Reading the changes in an antibody against a head-tail adaptor protein

The target is a head-tail adaptor protein from Sphingomonadales, and the stretch used here may be a single domain of it. The binder is an antibody Fv, a heavy-chain variable domain paired with a light-chain one. Everything below, structures and outcomes alike, is computed by a structural model; it is likely but unverified, and nothing has been measured. Residues are numbered sequentially along each chain as shown.

Target sequence: MKAGPRDDLITFQRYKQTENSFGEPEDADEPTAIGEAYAEVIYGKGSERREAAKESAKVPATFRVRANTLTRSIRTGDQIAFDGAVWDIESNVPLDRDGREITATRLS
Starting design: VH: EVQLVESGGGLVQPGRSLTLSCGASGFTFSDAAMHWVRQAPGKGLEWVSGIDDTSDLIGYADSVKGRFIISRDNAKNSLYLHMRSLTAEDTALYYCAKEEGPYGITITPLQYWGQGTLVTVSS VL: QSVLTQPPSVSAAPGQKVAISCSGSTSISSNVDVSWYQQFPGTAPKLLLYDNKPASSGIPDRFSGSKSGTSATLGITGLQTGDEAVYFCSTYDFSLRQGLFGGGTKLTVL

Predicted starting complex, target first:
Amino acid sequence: MKAGPRDDLITFQRYKQTENSFGEPEDADEPTAIGEAYAEVIYGKGSERREAAKESAKVPATFRVRANTLTRSIRTGDQIAFDGAVWDIESNVPLDRDGREITATRLS
Amino acid sequence: EVQLVESGGGLVQPGRSLTLSCGASGFTFSDAAMHWVRQAPGKGLEWVSGIDDTSDLIGYADSVKGRFIISRDNAKNSLYLHMRSLTAEDTALYYCAKEEGPYGITITPLQYWGQGTLVTVSS
Amino acid sequence: QSVLTQPPSVSAAPGQKVAISCSGSTSISSNVDVSWYQQFPGTAPKLLLYDNKPASSGIPDRFSGSKSGTSATLGITGLQTGDEAVYFCSTYDFSLRQGLFGGGTKLTVL
């Protein structure tokens, strides 16, 4: 059974492609916010996963959001800003008929 | 060709309610975030409200919170603004506007605008 | 309460250049786009710039934008009398979940 409604507001952000001084594509130095969503945030579970995360200096989480044009567009290379931290997005898969399940790892 | 046609404006007394409609065509309405923006006579633009494609994320300007409700009917390609407790400060030309791009409300620009529907709140 | 501040008016002669500022200490940052709109009397606003670049191929590249700190700037070079209009900046305040417009700047081309 799901916990209560999606009640955490998260921000998606993306590195835009710019040009260097030679006219070649490169990612911008800073990401741009591309939208927001309400999410159910689920941290990793089990002692083995917590121990693995500590060894890698990473904190995994799962973000469950409503499926819409924005949340379907999210891909690896995008990030979540949430809880004062930045999270690297690792996957985005369907959840039921109307949701997305996005996995991410906290950088700091 | 993208078209946005607002309707439902008119003269209304303070304290009353009014519902604005915006009929949309020329694009997949159910994929687009939509906004209401108003402009009082001789004044600047004021963002009023926005709604994402699934009505999941909704925002309101402080001046209208608790009095106005944005909604949409994707089957009818229609956007609505239900306005309650109207005051003279709500007198304005109300524009329906479409975000450009696939993202939800907020950071994509408003590429397409209707011509507006005039709301006059006067006793 | 978030506010985007623009000068009420600017003016310059044909052929010259102007800069129109937009300041928003809590609402403009490195990670948020600013859009600019042009409005002629009696018409709906037209999207002019976003992401510091012309919004469409029909907009001359003499219109340009920049952002620094909590400010954004619309630059117009090679002014023409047809550029006389009101210009609005706009952004989104993520902390309030609100769109914002500046107060508008009336450009007069003398």

In the starting pose, both chains share the site. On the heavy chain, the backbone of D31 hydrogen-bonds to target T69, and D53 reaches T69 with its side chain. T54 sits against target N68, D56 pairs with target R66, and L57 lies on target E36 and Y38. In the third heavy-chain loop, P102 rests on T69 and Y103 covers target I34 and L70. On the light chain, N31 pairs backbone to backbone with target A33, while D33 and D51 both form salt bridges with target K16. Y92 hydrogen-bonds to target E36, F94 covers T11, A33 and E36, and R97 lies on L9.

1. The first substitution is heavy-chain D53Y, in CDR-H2. The aspartate hydrogen-bonds to T69 of the target, to its backbone as well as to the residue's own side chain. Incorporating D53Y is predicted to reduce affinity, and by a large margin, so the starting design stands. The model finds no placement for Y53 that it trusts. A likely reason is that a bulky aromatic ring cannot stand in for a small, charged hydrogen-bonding group here.

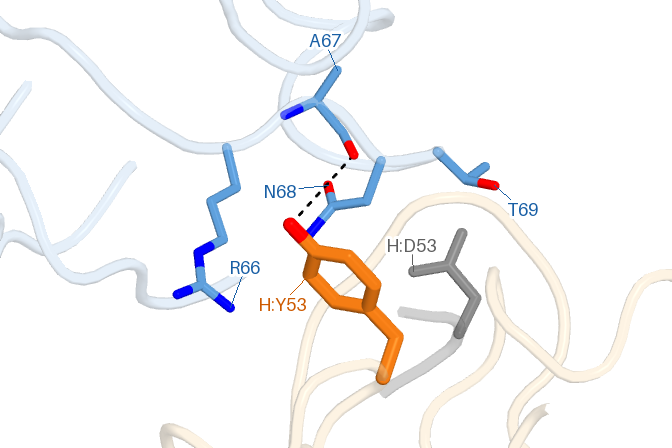
Close-up of heavy-chain D53Y, with the old side chain in gray, the new one in orange and target residues R66, A67, N68 and T69 in blue. Throughout, dashed lines are the polar contacts of just the one model drawn; a bond that most other predictions lack is treated as absent in the text.

2. The same position is tried again with D53G, which removes the side chain that hydrogen-bonds to target T69. With D53G installed, the binder is predicted to prove inferior, and the starting design is kept. G53 holds no steady contact with the target. Nearby, heavy-chain T54 leaves N68 for R66, and D56 no longer lies against R66. Glycine has no side chain to hydrogen-bond with, which probably accounts for at least part of the loss.

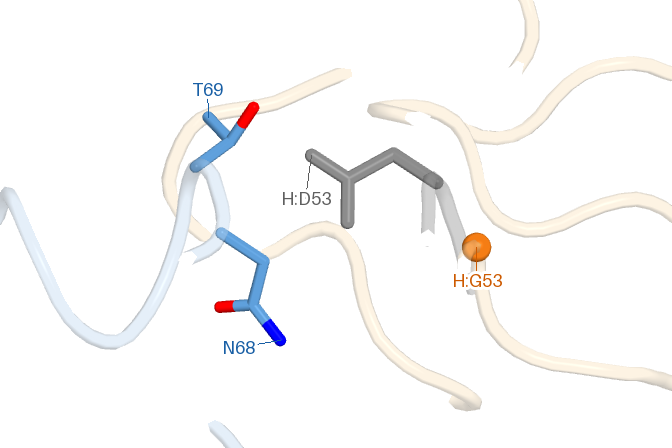
Close-up of heavy-chain D53G with target residues N68 and T69.

3. This round pairs two substitutions in CDR-L3, light-chain F94Y and Q98E. F94 covers target T11, A33 and E36; Q98 has no steady contact. As far as binding the target goes, F94Y + Q98E is predicted to be beneficial, and the pair is carried forward as the best design so far. Y94 keeps the contacts of F94 and adds a side-chain hydrogen bond to the backbone of G35, while E98 still touches nothing steadily. Heavy-chain D56 also switches its salt bridge from R66 to R6. The added hydroxyl may be what helps, but the two changes are not separated.

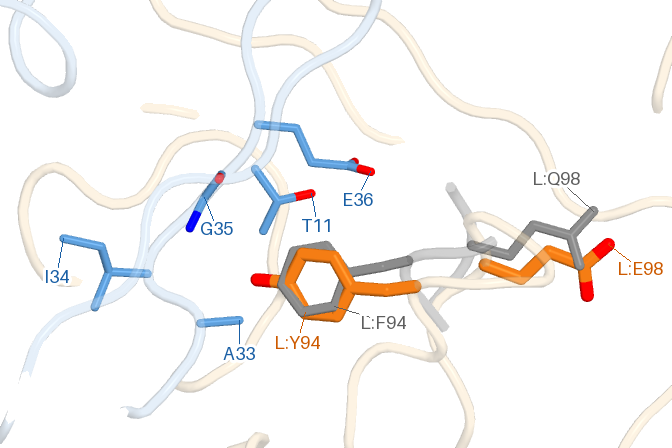
Close-up of light-chain F94Y and Q98E with target residues T11, A33, I34, G35 and E36.

4. A change is made to the binder: heavy-chain P109Y, in CDR-H3, at a position with no steady contact to the target. The predicted outcome for binding is an improvement, and P109Y joins the best design so far. Y109 does not touch the target steadily either. The one gain is elsewhere, where light-chain Y94 now also lies against target G35. These contacts do not really explain the result.

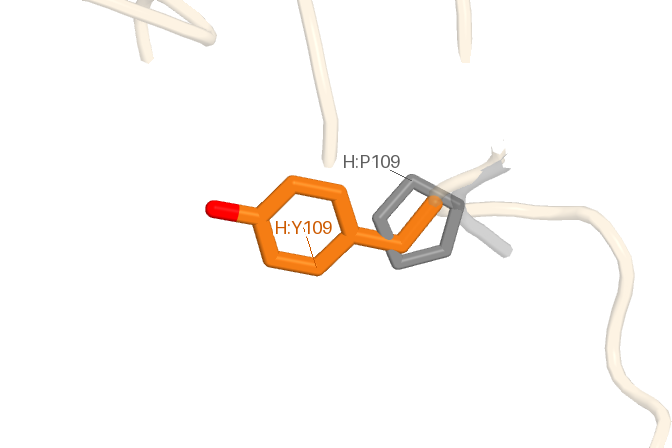
Close-up of heavy-chain P109Y, where no target residue is close enough to be drawn.

5. Two light-chain substitutions come together, N31T in CDR-L1 and Y94N in CDR-L3. N31 pairs through its backbone with target A33, and Y94 covers T11, A33, G35 and E36. Record for N31T + Y94N. Predicted outcome: a large loss of affinity, so neither is kept. T31 retains the backbone pairing, but N94 only grazes A33 and E36, and the salt bridge from heavy-chain D56 to R6 disappears. Asparagine is smaller and has no aromatic ring, so lost coverage is a plausible cause.

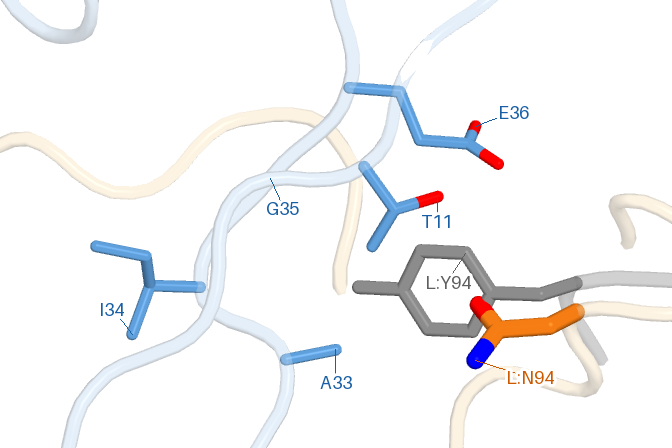
Close-up of light-chain Y94N with target residues T11, A33, I34, G35 and E36.

6. The round moves to CDR-H2 with heavy-chain T54L + L57D. T54 lies against target R66 and N68 and hydrogen-bonds to N68; L57 covers E36 and Y38. Incorporating T54L + L57D is predicted to reduce affinity greatly, and the best design so far is unchanged. L54 keeps only its contact with N68, and D57 ends up close to E36. D56 turns from R6 back to R66, and light-chain Y92 loses its hydrogen bond to E36. Two negative charges side by side at D57 and E36 should repel, though T54L may contribute too.

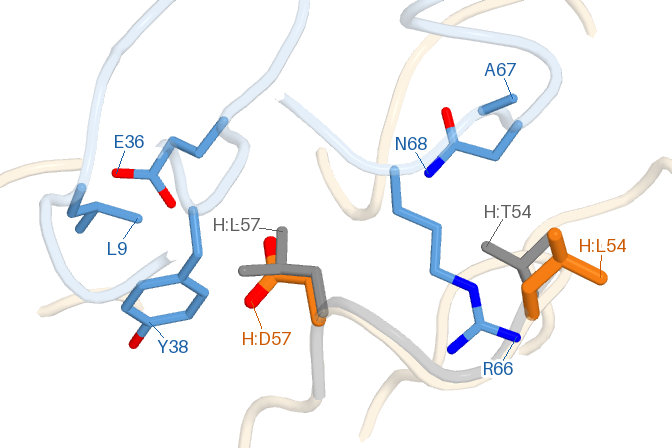
Close-up of heavy-chain T54L and L57D with target residues L9, E36, Y38, R66, A67 and N68.

7. Light-chain Y92F + R97W alters two CDR-L3 residues that meet the same acid. Y92 hydrogen-bonds to target E36; R97 forms a salt bridge with E36, hydrogen-bonds to Y38 and lies on L9. With Y92F + R97W installed, the binder is predicted to prove far inferior, and both original residues stay. The model has no reliable placement for either F92 or W97. The likely problem is that E36 loses a positively charged partner and a hydroxyl at once, but the shares of the two changes cannot be told apart.

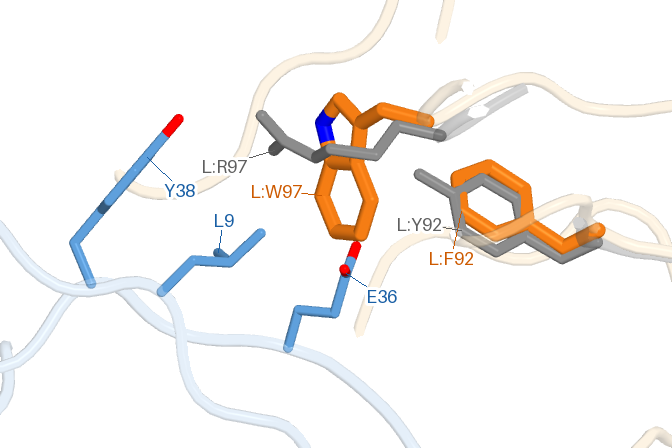
Close-up of light-chain R97W and Y92F laid onto the earlier design's pose, with target residues L9, E36 and Y38.

8. Light-chain V32T, in CDR-L1, swaps a residue that makes only marginal contact with T32 of the target. As far as binding the target goes, V32T is predicted to be roughly neutral, and V32 remains. The new threonine meets target T32 just as lightly. The two side chains are close in size, and at so slight a contact the added hydroxyl seems to have little to act on.

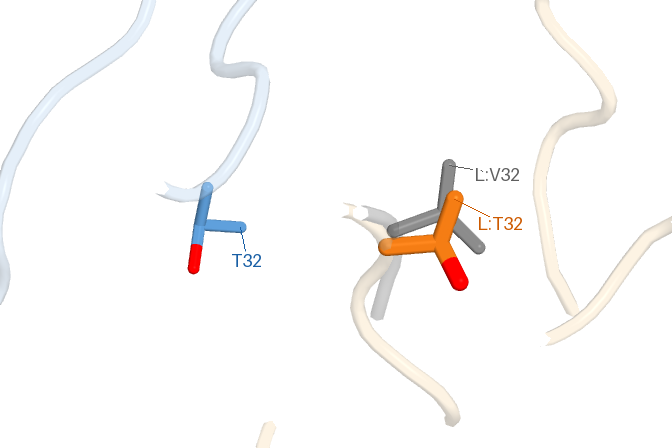
Close-up of light-chain V32T with target residue T32.

9. A change is made to the binder: heavy-chain Q111A, in CDR-H3, where the glutamine has no steady contact with the target. The predicted outcome for binding is about no change, and Q111 stays in the best design so far. A111 makes no steady contact either. Trimming a side chain that is not engaged would be expected to matter little.

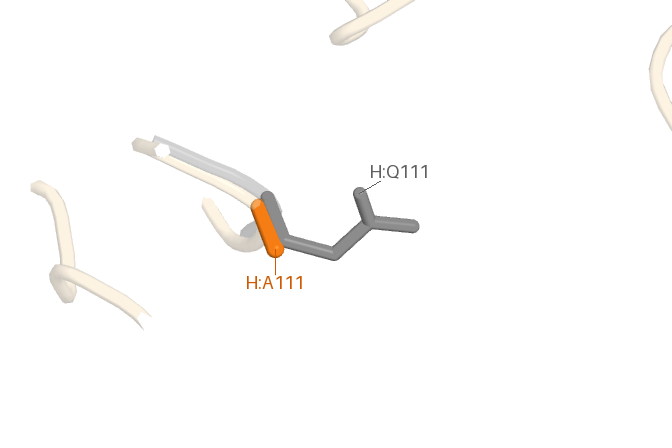
Close-up of heavy-chain Q111A, where no target residue is close enough to be drawn.

10. Here heavy-chain L57F in CDR-H2 is joined by light-chain S30A in CDR-L1. L57 covers target E36 and Y38, while S30 hydrogen-bonds to target E30. Record for L57F + S30A. Predicted outcome: loss of affinity, and neither is carried forward. F57 keeps both contacts and reaches L9 as well, so more contact does not bring a better result. A30 still lies against E30 but cannot hydrogen-bond through its side chain, which may be part of the cost; the bulkier ring at 57 may be another.

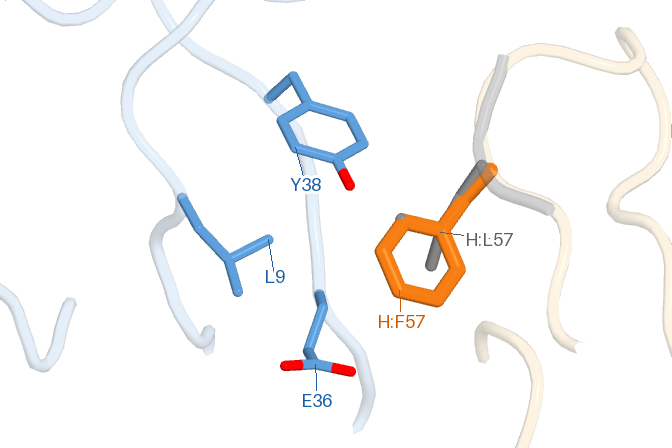
Close-up of heavy-chain L57F with target residues L9, E36 and Y38.

11. The next pair is heavy-chain T54V in CDR-H2 and E99Q in CDR-H3. T54 lies on target R66 and N68 and hydrogen-bonds to N68; E99 has no steady contact. Incorporating T54V + E99Q is predicted to boost affinity, and both enter the best design so far. V54 keeps both packing contacts but gives up the hydrogen bond, Q99 still touches nothing steadily, and light-chain Y92 loses its bond to E36. Valine is close to threonine in size, which fits the retained packing, but the contacts do not explain why the pair does better.

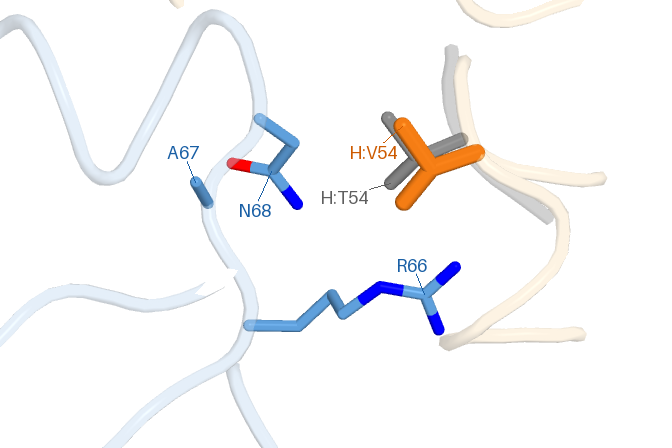
Close-up of heavy-chain T54V with target residues R66, A67 and N68.

12. One substitution falls on each chain, heavy-chain D31Y in CDR-H1 and light-chain N31T in CDR-L1. D31 hydrogen-bonds to target T69 through its backbone. N31 pairs with A33 through its backbone and reaches the backbone of P31 with its side chain. With D31Y + N31T installed, the binder is predicted to prove about equivalent, and the original residues are kept. Both backbone links survive; only the side-chain bond to P31 goes. Bonds made by the backbone can outlast a change of side chain, which probably explains the tolerance.

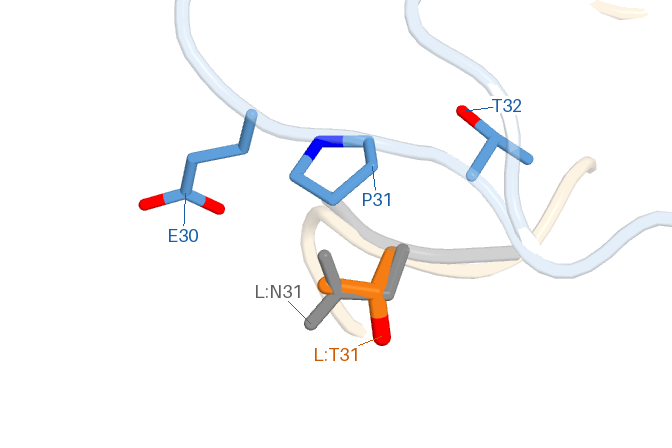
Close-up of light-chain N31T with target residues E30, P31 and T32.

13. Heavy-chain D56Y in CDR-H2 is combined with light-chain D51K in CDR-L2. D56 forms a salt bridge with target R6 and lies against R66; D51 forms one with K16. As far as binding the target goes, D56Y + D51K is predicted to be strongly detrimental, and both aspartates stay. Neither Y56 nor K51 is placed with any confidence. The pair removes two negative charges that face basic residues and sets a lysine where K16 would repel it, a likely cause that cannot be divided between the two.

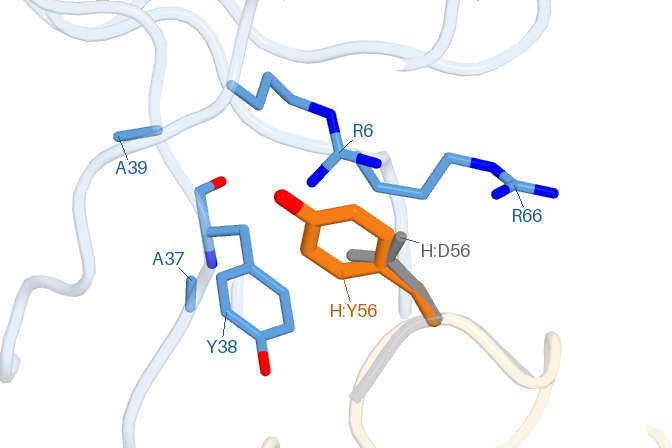
Close-up of heavy-chain D56Y laid onto the earlier design's pose, with target residues R6, A37, Y38, A39 and R66.

14. A change is made to the binder: heavy-chain G104T, in CDR-H3, where the glycine pairs backbone to backbone with target I34. The predicted outcome for binding is a steep decline, and G104 is retained. T104 does find new contacts, a side-chain hydrogen bond to the backbone of E36 and packing on L70, but the pairing with I34 is gone. Glycine has no side chain to accommodate, so the added bulk probably costs that pairing.

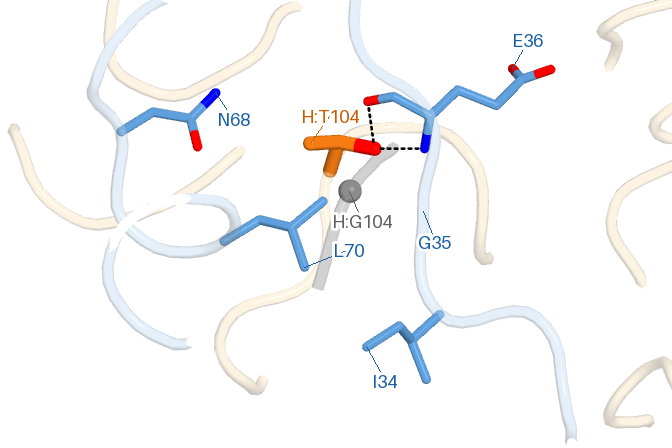
Close-up of heavy-chain G104T with target residues I34, G35, E36, N68 and L70.

The overall best is therefore the design from round 11, which carries light-chain F94Y and Q98E with heavy-chain P109Y, T54V and E99Q. It is predicted to bind far better than the starting design, and its modelled interface is a confident one.

Final design: VH: EVQLVESGGGLVQPGRSLTLSCGASGFTFSDAAMHWVRQAPGKGLEWVSGIDDVSDLIGYADSVKGRFIISRDNAKNSLYLHMRSLTAEDTALYYCAKQEGPYGITITYLQYWGQGTLVTVSS VL: QSVLTQPPSVSAAPGQKVAISCSGSTSISSNVDVSWYQQFPGTAPKLLLYDNKPASSGIPDRFSGSKSGTSATLGITGLQTGDEAVYFCSTYDYSLREGLFGGGTKLTVL

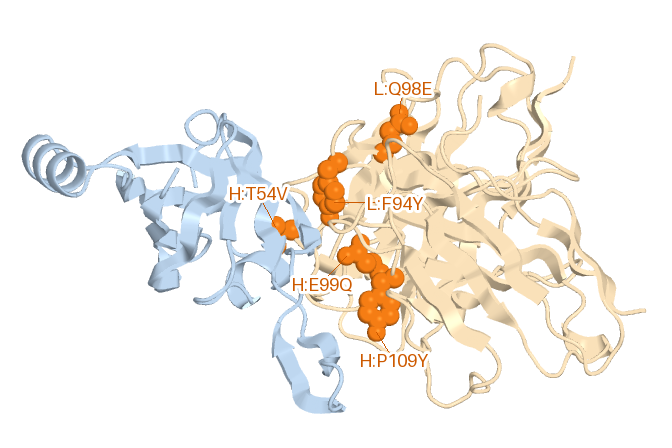
The whole final complex, with the target in pale blue, the binder in pale orange and the side chains that differ from the start as orange spheres.

What this target wants, as far as the predictions favor anything, is acids facing its basic patches, a snug fit around its central strand and an aromatic residue on the light chain. Heavy-chain 53 is best left as aspartate, since both a large ring and no side chain at all do worse beside T69. Aspartates at heavy-chain 56 and light-chain 51 suit R6, R66 and K16, though they were only replaced together. Heavy-chain 57 favors leucine over E36 and Y38; an acid there meets like charge, and phenylalanine did not help, though each came with a partner. At heavy-chain 54, compact valine looks acceptable without the hydrogen bond to N68, while leucine appeared only in a losing pair.

Heavy-chain 104 should stay glycine to keep its backbone pairing with I34. Light-chain 94 favors tyrosine, which covers T11, A33, G35 and E36; a small polar residue there is the likelier fault in round 5, because N31T was tolerated in round 12. Light-chain R97 gives E36 a positive partner, and losing it together with Y92 is costly, though Y92's own bond to E36 is absent from the best design. Light-chain 32 and heavy-chain 111 look permissive. The gain at heavy-chain 109 is a reminder that a residue without target contacts can still matter, for reasons the contacts leave open.